The target was a DUF503 domain-containing protein from Planctomycetota.

Target sequence: MIVGTLNIKVVMRGSRSLKDKRRIIKSLKDRIRNKFNVSVSETGSQDNLRSSEISVAMVGTDRQYVNSALSSLINFFRFFPQIELVDYDLDLF

Starting minibinder sequence: SAKARIREGVELAKERGADFLAAQPSPAALQTAANLLAFFVTTSLRNLSLSEEEGQAIGRDKWLDSGGLVTEEEYDRIVEIGLSVIREVRARQ

The predicted pose of the binder on its target:
Amino acid sequence: MIVGTLNIKVVMRGSRSLKDKRRIIKSLKDRIRNKFNVSVSETGSQDNLRSSEISVAMVGTDRQYVNSALSSLINFFRFFPQIELVDYDLDLF
Amino acid sequence: SAKARIREGVELAKERGADFLAAQPSPAALQTAANLLAFFVTTSLRNLSLSEEEGQAIGRDKWLDSGGLVTEEEYDRIVEIGLSVIREVRARQ
Repeated sequence: MIVGTLNIKVVMRGSRSLKDKRRIIKSLKDRIRNKFNVSVSETGSQDNLRSSEISVAMVGTDRQYVNSALSSLINFFRFFPQIELVDYDLDLF
Repeated sequence: SAKARIREGVELAKERGADFLAAQPSPAALQTAANLLAFFVTTSLRNLSLSEEEGQAIGRDKWLDSGGLVTEEEYDRIVEIGLSVIREVRARQ
């Protein structure tokens, strides 16, 4: 059993309220869950209307498969509208 | 380090969760339960200032979004396993 984690910081330059941010983050999480077999949630900066810290966990049997899946997810963050990827940290356990 | 305690937590979660995960009724339920347990353990051990209540609240939100593959009783079991791991690793710090 391989546990992959991805911890990501994004900014949302167009967000004007926490309600706007929560709508963007919900859309992002829904899209991720539909495309990737992962657990994903906001784990920091919940009260910041323009930034978010998002954590991901994925369990698999093949280290290279988990790494490839999480690497694809990083690219998904890069191209998702309304957010800018600031930083990420990918680990395998 | 954070990575070292997360790795210890992952190993404990594999041991303590093995019977529960093996009892899941389908590959999809197994994958969902494994991802939830891994998410709870890794996020809680990554940030030691995150309280158990905050970690559980994030995990409950994620479970509600799981599409019914994990029952509330099974989710409670995941939390019980995860808390036992998190508390033991934190006590060793």

All structures and changes in binding described here were computed, and none was measured.

## Mutant 1: Q31L/A38L/R46Y

Three substitutions were made in binder helix 2, where Q31 touched target N37 and hydrogen-bonded to the backbone of target V59, A38 touched target V3, and R46 met target N7 and formed a salt bridge with D89. Together they were predicted to destabilize the complex greatly. L38 reached target M1, V3 and V59, but the Q31 hydrogen bond, the salt bridge and a bond from binder N35 to the target N37 backbone disappeared. These polar losses may have outweighed the added packing.

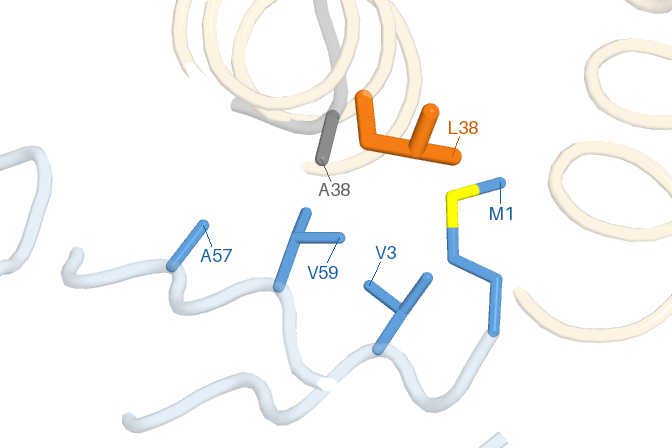
A38L beside target M1, V3, A57 and V59, with the old side chain gray, the new one orange and target residues blue. Throughout, dashed lines are the polar contacts of just the one model drawn; the text counts only contacts that most of the models share.

## Mutant 2: K14Y

Binder K14, which lay against target M1 and hydrogen-bonded to its backbone, became tyrosine. This mutant was predicted to bind more weakly than the starting design. Y14 still touched M1 but made no hydrogen bond, which probably explained the difference.

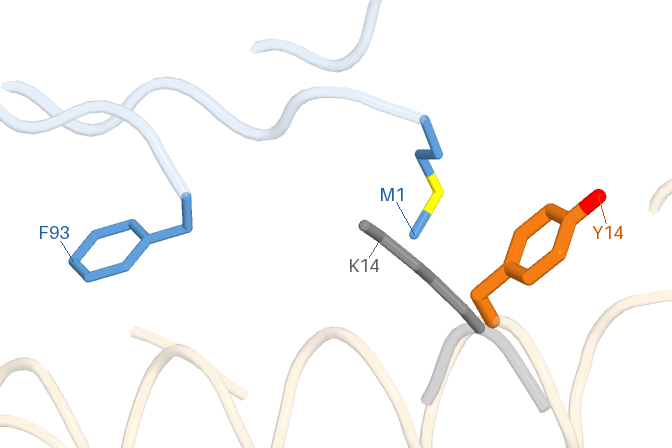
K14Y with target M1 and F93.

## Mutant 3: N35L

Leucine replaced binder N35, which hydrogen-bonded to the target backbone at N37 and V59. The substitution was predicted to impair binding. L35 rested against target V38, S39, A57, M58 and V59, but its side chain could not form hydrogen bonds. Broader packing apparently did not compensate for an amide that satisfied exposed backbone groups.

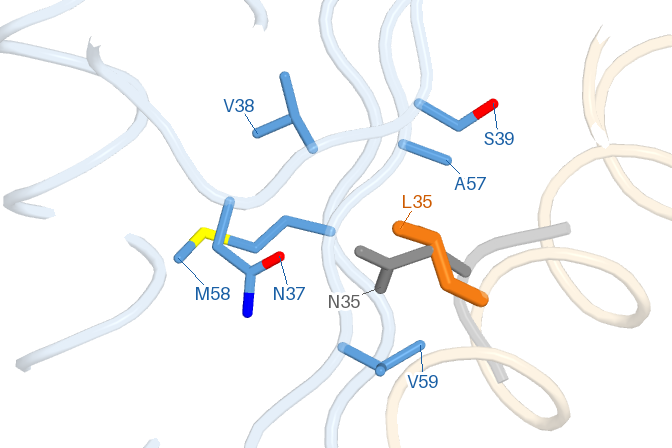
N35L among target N37, V38, S39, A57, M58 and V59.

## Mutant 4: I6Y/V10L/K14E

This mutant altered binder helix 1, where I6 touched target F93, V10 touched target V3 and F93, and K14 bonded to the target M1 backbone. It was predicted to bind much more weakly. The new residues kept all those partners, so the contacts offered little explanation. Crowding around F93 or the reversed charge could have contributed.

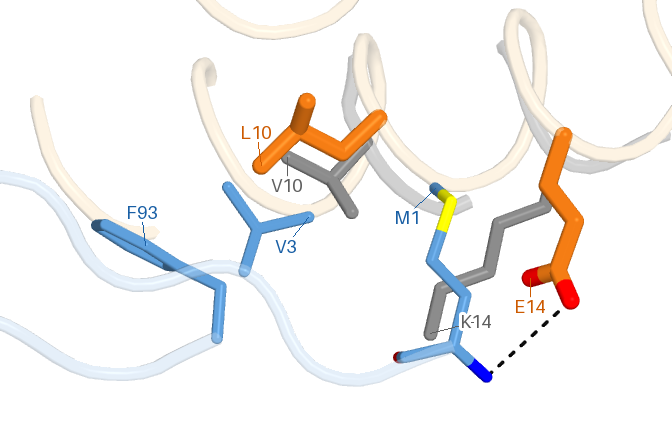
V10L and K14E near target M1, V3 and F93.

## Mutant 5: F39W/R46V/I58V

Before these substitutions, binder F39 spanned the target sheet at S39, V40, S41, T43 and S55 to A57. Binder R46 engaged target N7 and D89, and binder I58 touched target T43. Predicted binding was about the same, and the starting design was retained. The binder, however, adopted a different pose, with W39 on target N37, V38 and V59, V46 on target S39 and S55, and V58 without a lasting partner. The result therefore did not show that the original pose tolerated these residues.

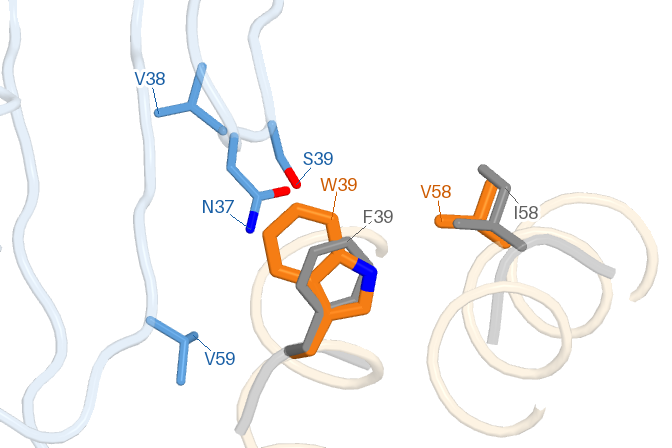
F39W and I58V with target N37, V38, S39 and V59, the old binder superimposed on the new pose.

## Mutant 6: I6W

Binder I6, which rested on target F93, was changed to tryptophan. This alone was predicted to impair binding severely. W6 remained against F93, while binder F39 lost contact with target T43. The contact changes seemed small for such an effect, although the bulky indole may have disturbed how the helices sat on the sheet.

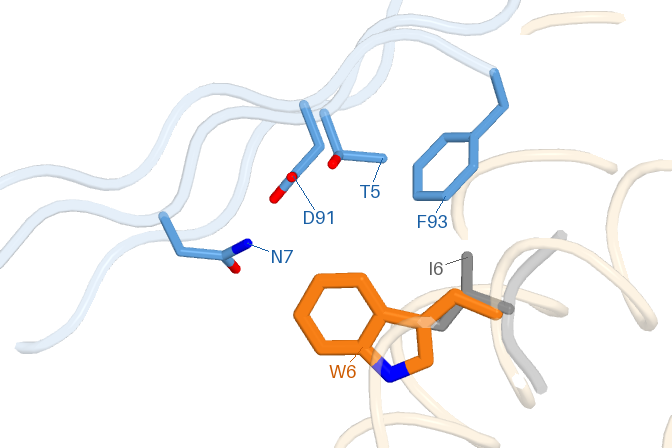
I6W with target T5, N7, D91 and F93.

## Mutant 7: K62Q

In binder helix 3, glutamine replaced K62, which lay along target S39, V40 and S41, close to the positive charge of R33. The substitution was predicted to stabilize the complex, and this mutant became the best design so far. Q62 hydrogen-bonded to target R33, S39 and the V40 backbone. Relief of charge repulsion was a likely cause, possibly helped by the new bonds.

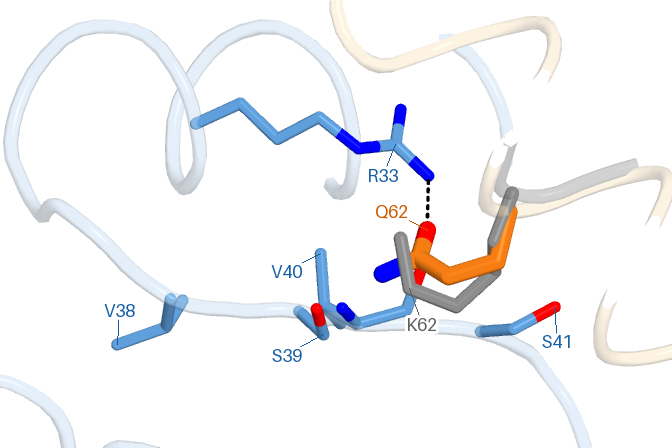
K62Q beside target R33 and V38 to S41.

## Mutant 8: W63F

With K62Q carried forward, phenylalanine replaced binder W63, which had no persistent contact with the target. Predicted binding was essentially unchanged, and the substitution was not kept. F63 also stayed clear of the target, consistent with a position outside the interface.

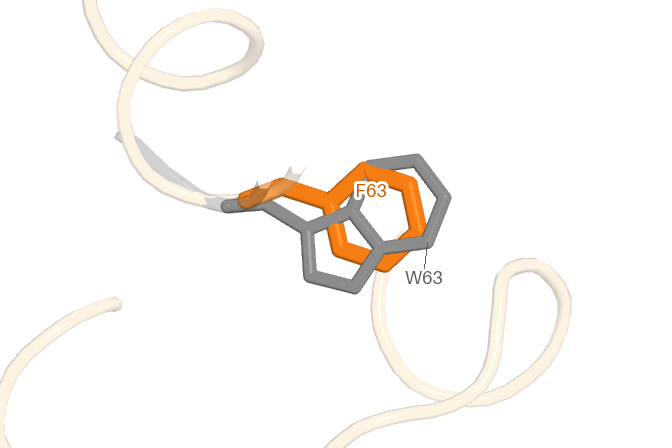
W63F, with no target residue near enough to be drawn.

## Mutant 9: D65E

Binder D65, salt-bridged to target R33, was lengthened to glutamate. The mutant was predicted to bind about as tightly as the best design so far and was set aside. E65 paired with both target K29 and R33, but binder Q62 lost its packing against target S39 and V40, perhaps offsetting the gain.

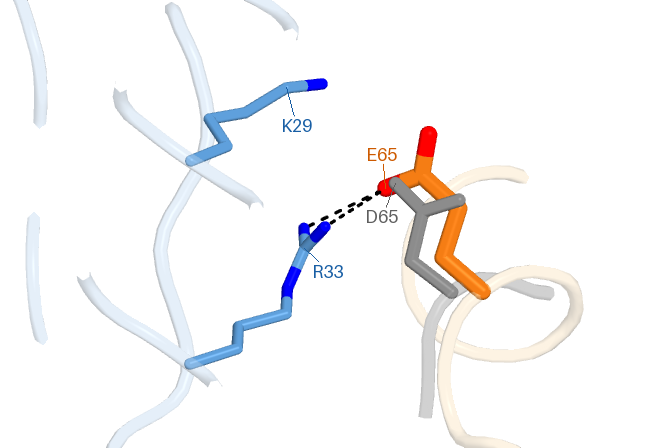
D65E with target K29 and R33.

## Mutant 10: A38F

Phenylalanine was introduced at binder A38, whose only partner was target V3. The predicted stability of the complex hardly moved, so alanine stayed. F38 covered target M1, V3 and V59, while binder Q62 lost its packing against target V40. This hydrophobic patch appeared to accommodate a ring without clear benefit in this background.

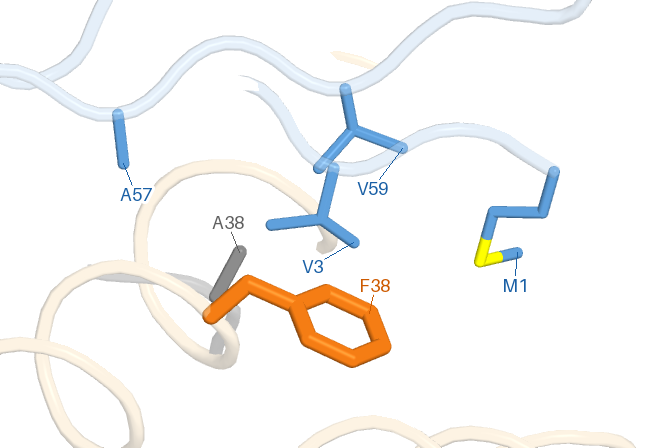
A38F against target M1, V3, A57 and V59.

## Mutant 11: I6W/A38W/R46N

The binder residues replaced here were I6, next to target F93; A38, next to target V3; and R46, which engaged target N7 and D89. The combination was predicted to destabilize the complex greatly. W6 shifted to target N7, W38 covered target M1, V3 and V59, and N46 hydrogen-bonded to N7 without replacing the salt bridge. I6W was a plausible contributor given mutant 6, although its share could not be separated.

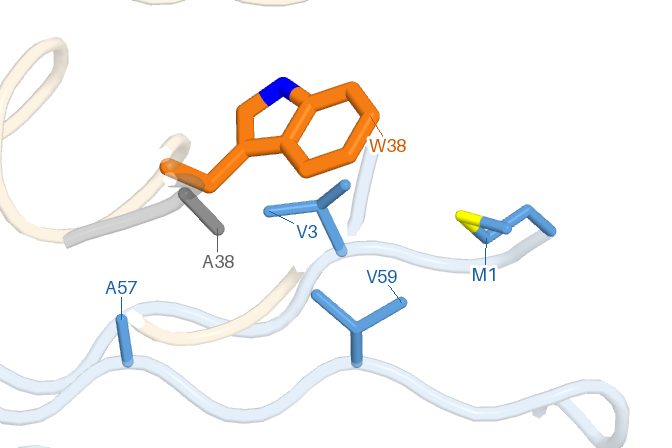
A38W with target M1, V3, A57 and V59.

## Mutant 12: R7V/F39W/T42N

These substitutions affected binder R7, which touched target F93, binder F39 on the target sheet, and binder T42, which touched target T5. Much weaker binding was predicted. V7 and N42 kept the same partners. W39 stayed on the sheet and hydrogen-bonded to the target S55 backbone but no longer reached V40, and binder I58 lost target T43. The larger ring may have fitted poorly in this pose, though either accompanying substitution could also have been responsible.

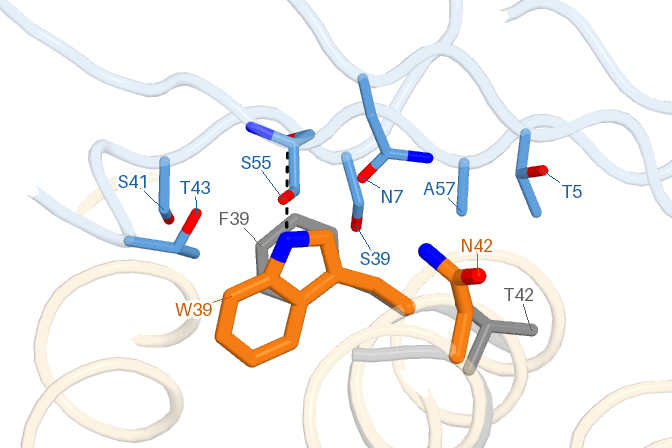
F39W and T42N over target T5, N7, S39, S41, T43, S55 and A57.

## Mutant 13: K3Q

Glutamine replaced binder K3, which formed salt bridges with target D89 and D91 in the best design so far. The change was predicted to leave binding much as it was and was not adopted. Q3 hydrogen-bonded to D91, suggesting that a neutral polar contact could serve about as well here.

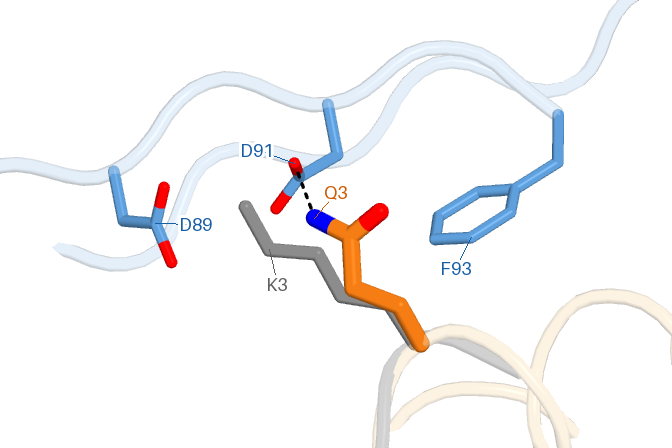
K3Q near target D89, D91 and F93.

## Mutant 14: T43V/L48P/D65E

Binder T43 only grazed target T43 and S55, binder L48 lay in a loop without a stable target contact, and binder D65 paired with target R33. Replacing all three had little effect on predicted binding, and none of the substitutions was kept. V43 settled against target T43, P48 remained uninvolved, and E65 again bridged target K29 and R33. As in mutant 9, the extra salt bridge brought no evident advantage.

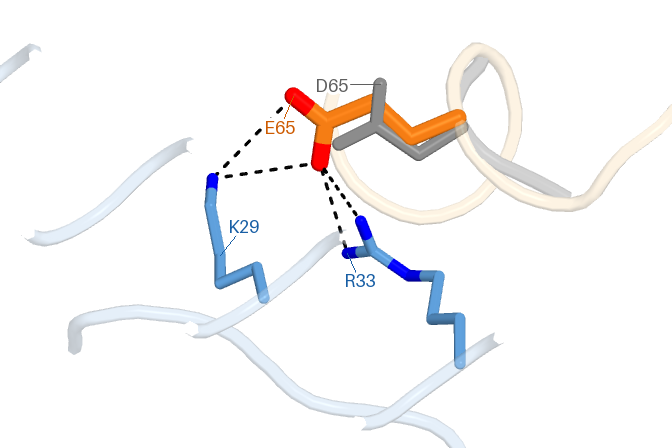
D65E beside target K29 and R33.

## Mutant 15: A34G/F39R/Q62F

This mutant changed binder A34, which touched target V59, binder F39 on the sheet, and binder Q62, which bonded to target R33, S39 and V40. It was predicted to bind more weakly. G34 scarcely reached V59, R39 hydrogen-bonded to target S39 and S41 but covered less of the sheet, and F62 touched target S39 and V40 without hydrogen bonds. Lost packing and a new positive charge at the interface were plausible causes, though neither was isolated.

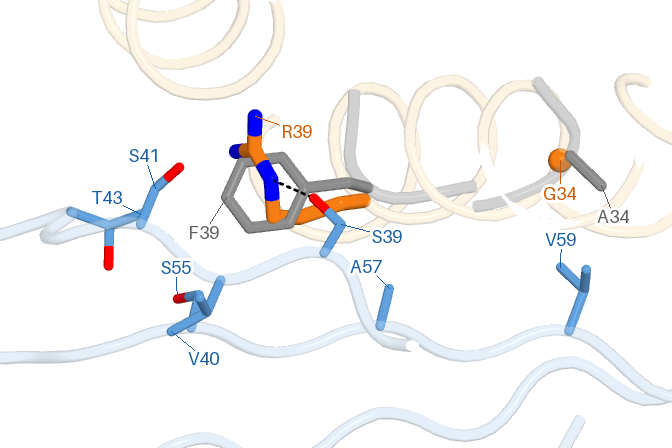
F39R and A34G with target S39, V40, S41, T43, S55, A57 and V59.

## Mutant 16: A38F/Q62V/D65E

Substitutions were combined at binder A38, beside target V3; Q62, bonded to target R33, S39 and V40; and D65, paired with target R33. They were predicted to improve binding, and all three entered the best design so far. F38 covered target M1, V3 and V59, V62 touched target S39, and E65 bridged target K29 and R33. Because A38F and D65E had each been neutral alone, the gain presumably arose from Q62V or from the combination. Valine has no side-chain hydrogen bonds, which suggested that removing the lysine charge had mattered more than adding glutamine's bonds.

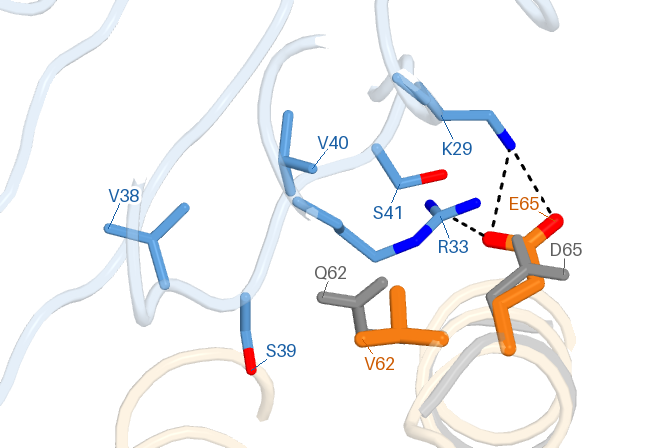
Q62V and D65E with target K29, R33 and V38 to S41.

## Mutant 17: V10A/I58T/E65K

In that new background, substitutions were made at binder V10, against target V3 and F93; I58, against target T43; and E65, paired with target K29 and R33. Predicted binding remained about the same, and the mutant was not carried forward. A10 and T58 made only marginal contact, and K65 touched R33 without either salt bridge. Binder K14 gained a hydrogen bond to the target F93 backbone, but the contacts did not readily explain why so many losses were tolerated.

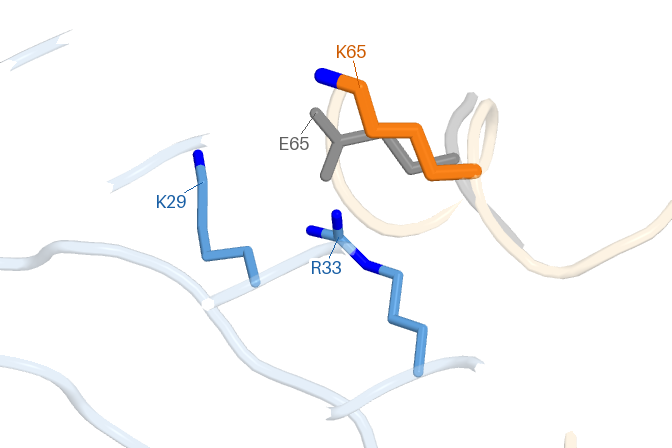
E65K near target K29 and R33.

## The resulting design and its interface

The best design overall was mutant 16, which carried A38F/K62V/D65E relative to the starting design and was predicted to bind much more tightly than it, with a confidently modelled interface.

Final sequence: SAKARIREGVELAKERGADFLAAQPSPAALQTAANLLFFFVTTSLRNLSLSEEEGQAIGRDVWLESGGLVTEEEYDRIVEIGLSVIREVRARQ

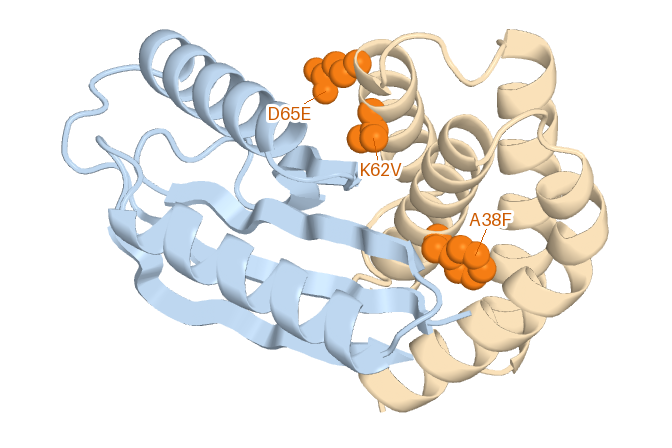
The final complex, with the target pale blue, the binder pale orange and side chains that differ from the start as orange spheres.

The predictions favored a binder that covered the target sheet with well-sized hydrophobic residues and bonded to its exposed backbone. In binder helix 2, this meant phenylalanine at 39 and an amide at 35 for the backbone of target N37 and V59. Phenylalanine at 38 fitted the patch of target M1, V3 and V59. Binder R46 paired with target D89, although it was never changed alone. In helix 1, the predictions preferred isoleucine at 6 against target F93 and lysine at 14 for the target M1 backbone. In helix 3, they favored an uncharged residue at 62, near target R33, whereas the salt bridges from binder positions 3 and 65 appeared dispensable.

The clearest binder features to avoid, according to the predictions, were tryptophan at 6, loss of the hydrogen bonds to the target backbone from 14 or 35, and a positive charge at 62. Additional contacts alone did not reliably improve predicted binding.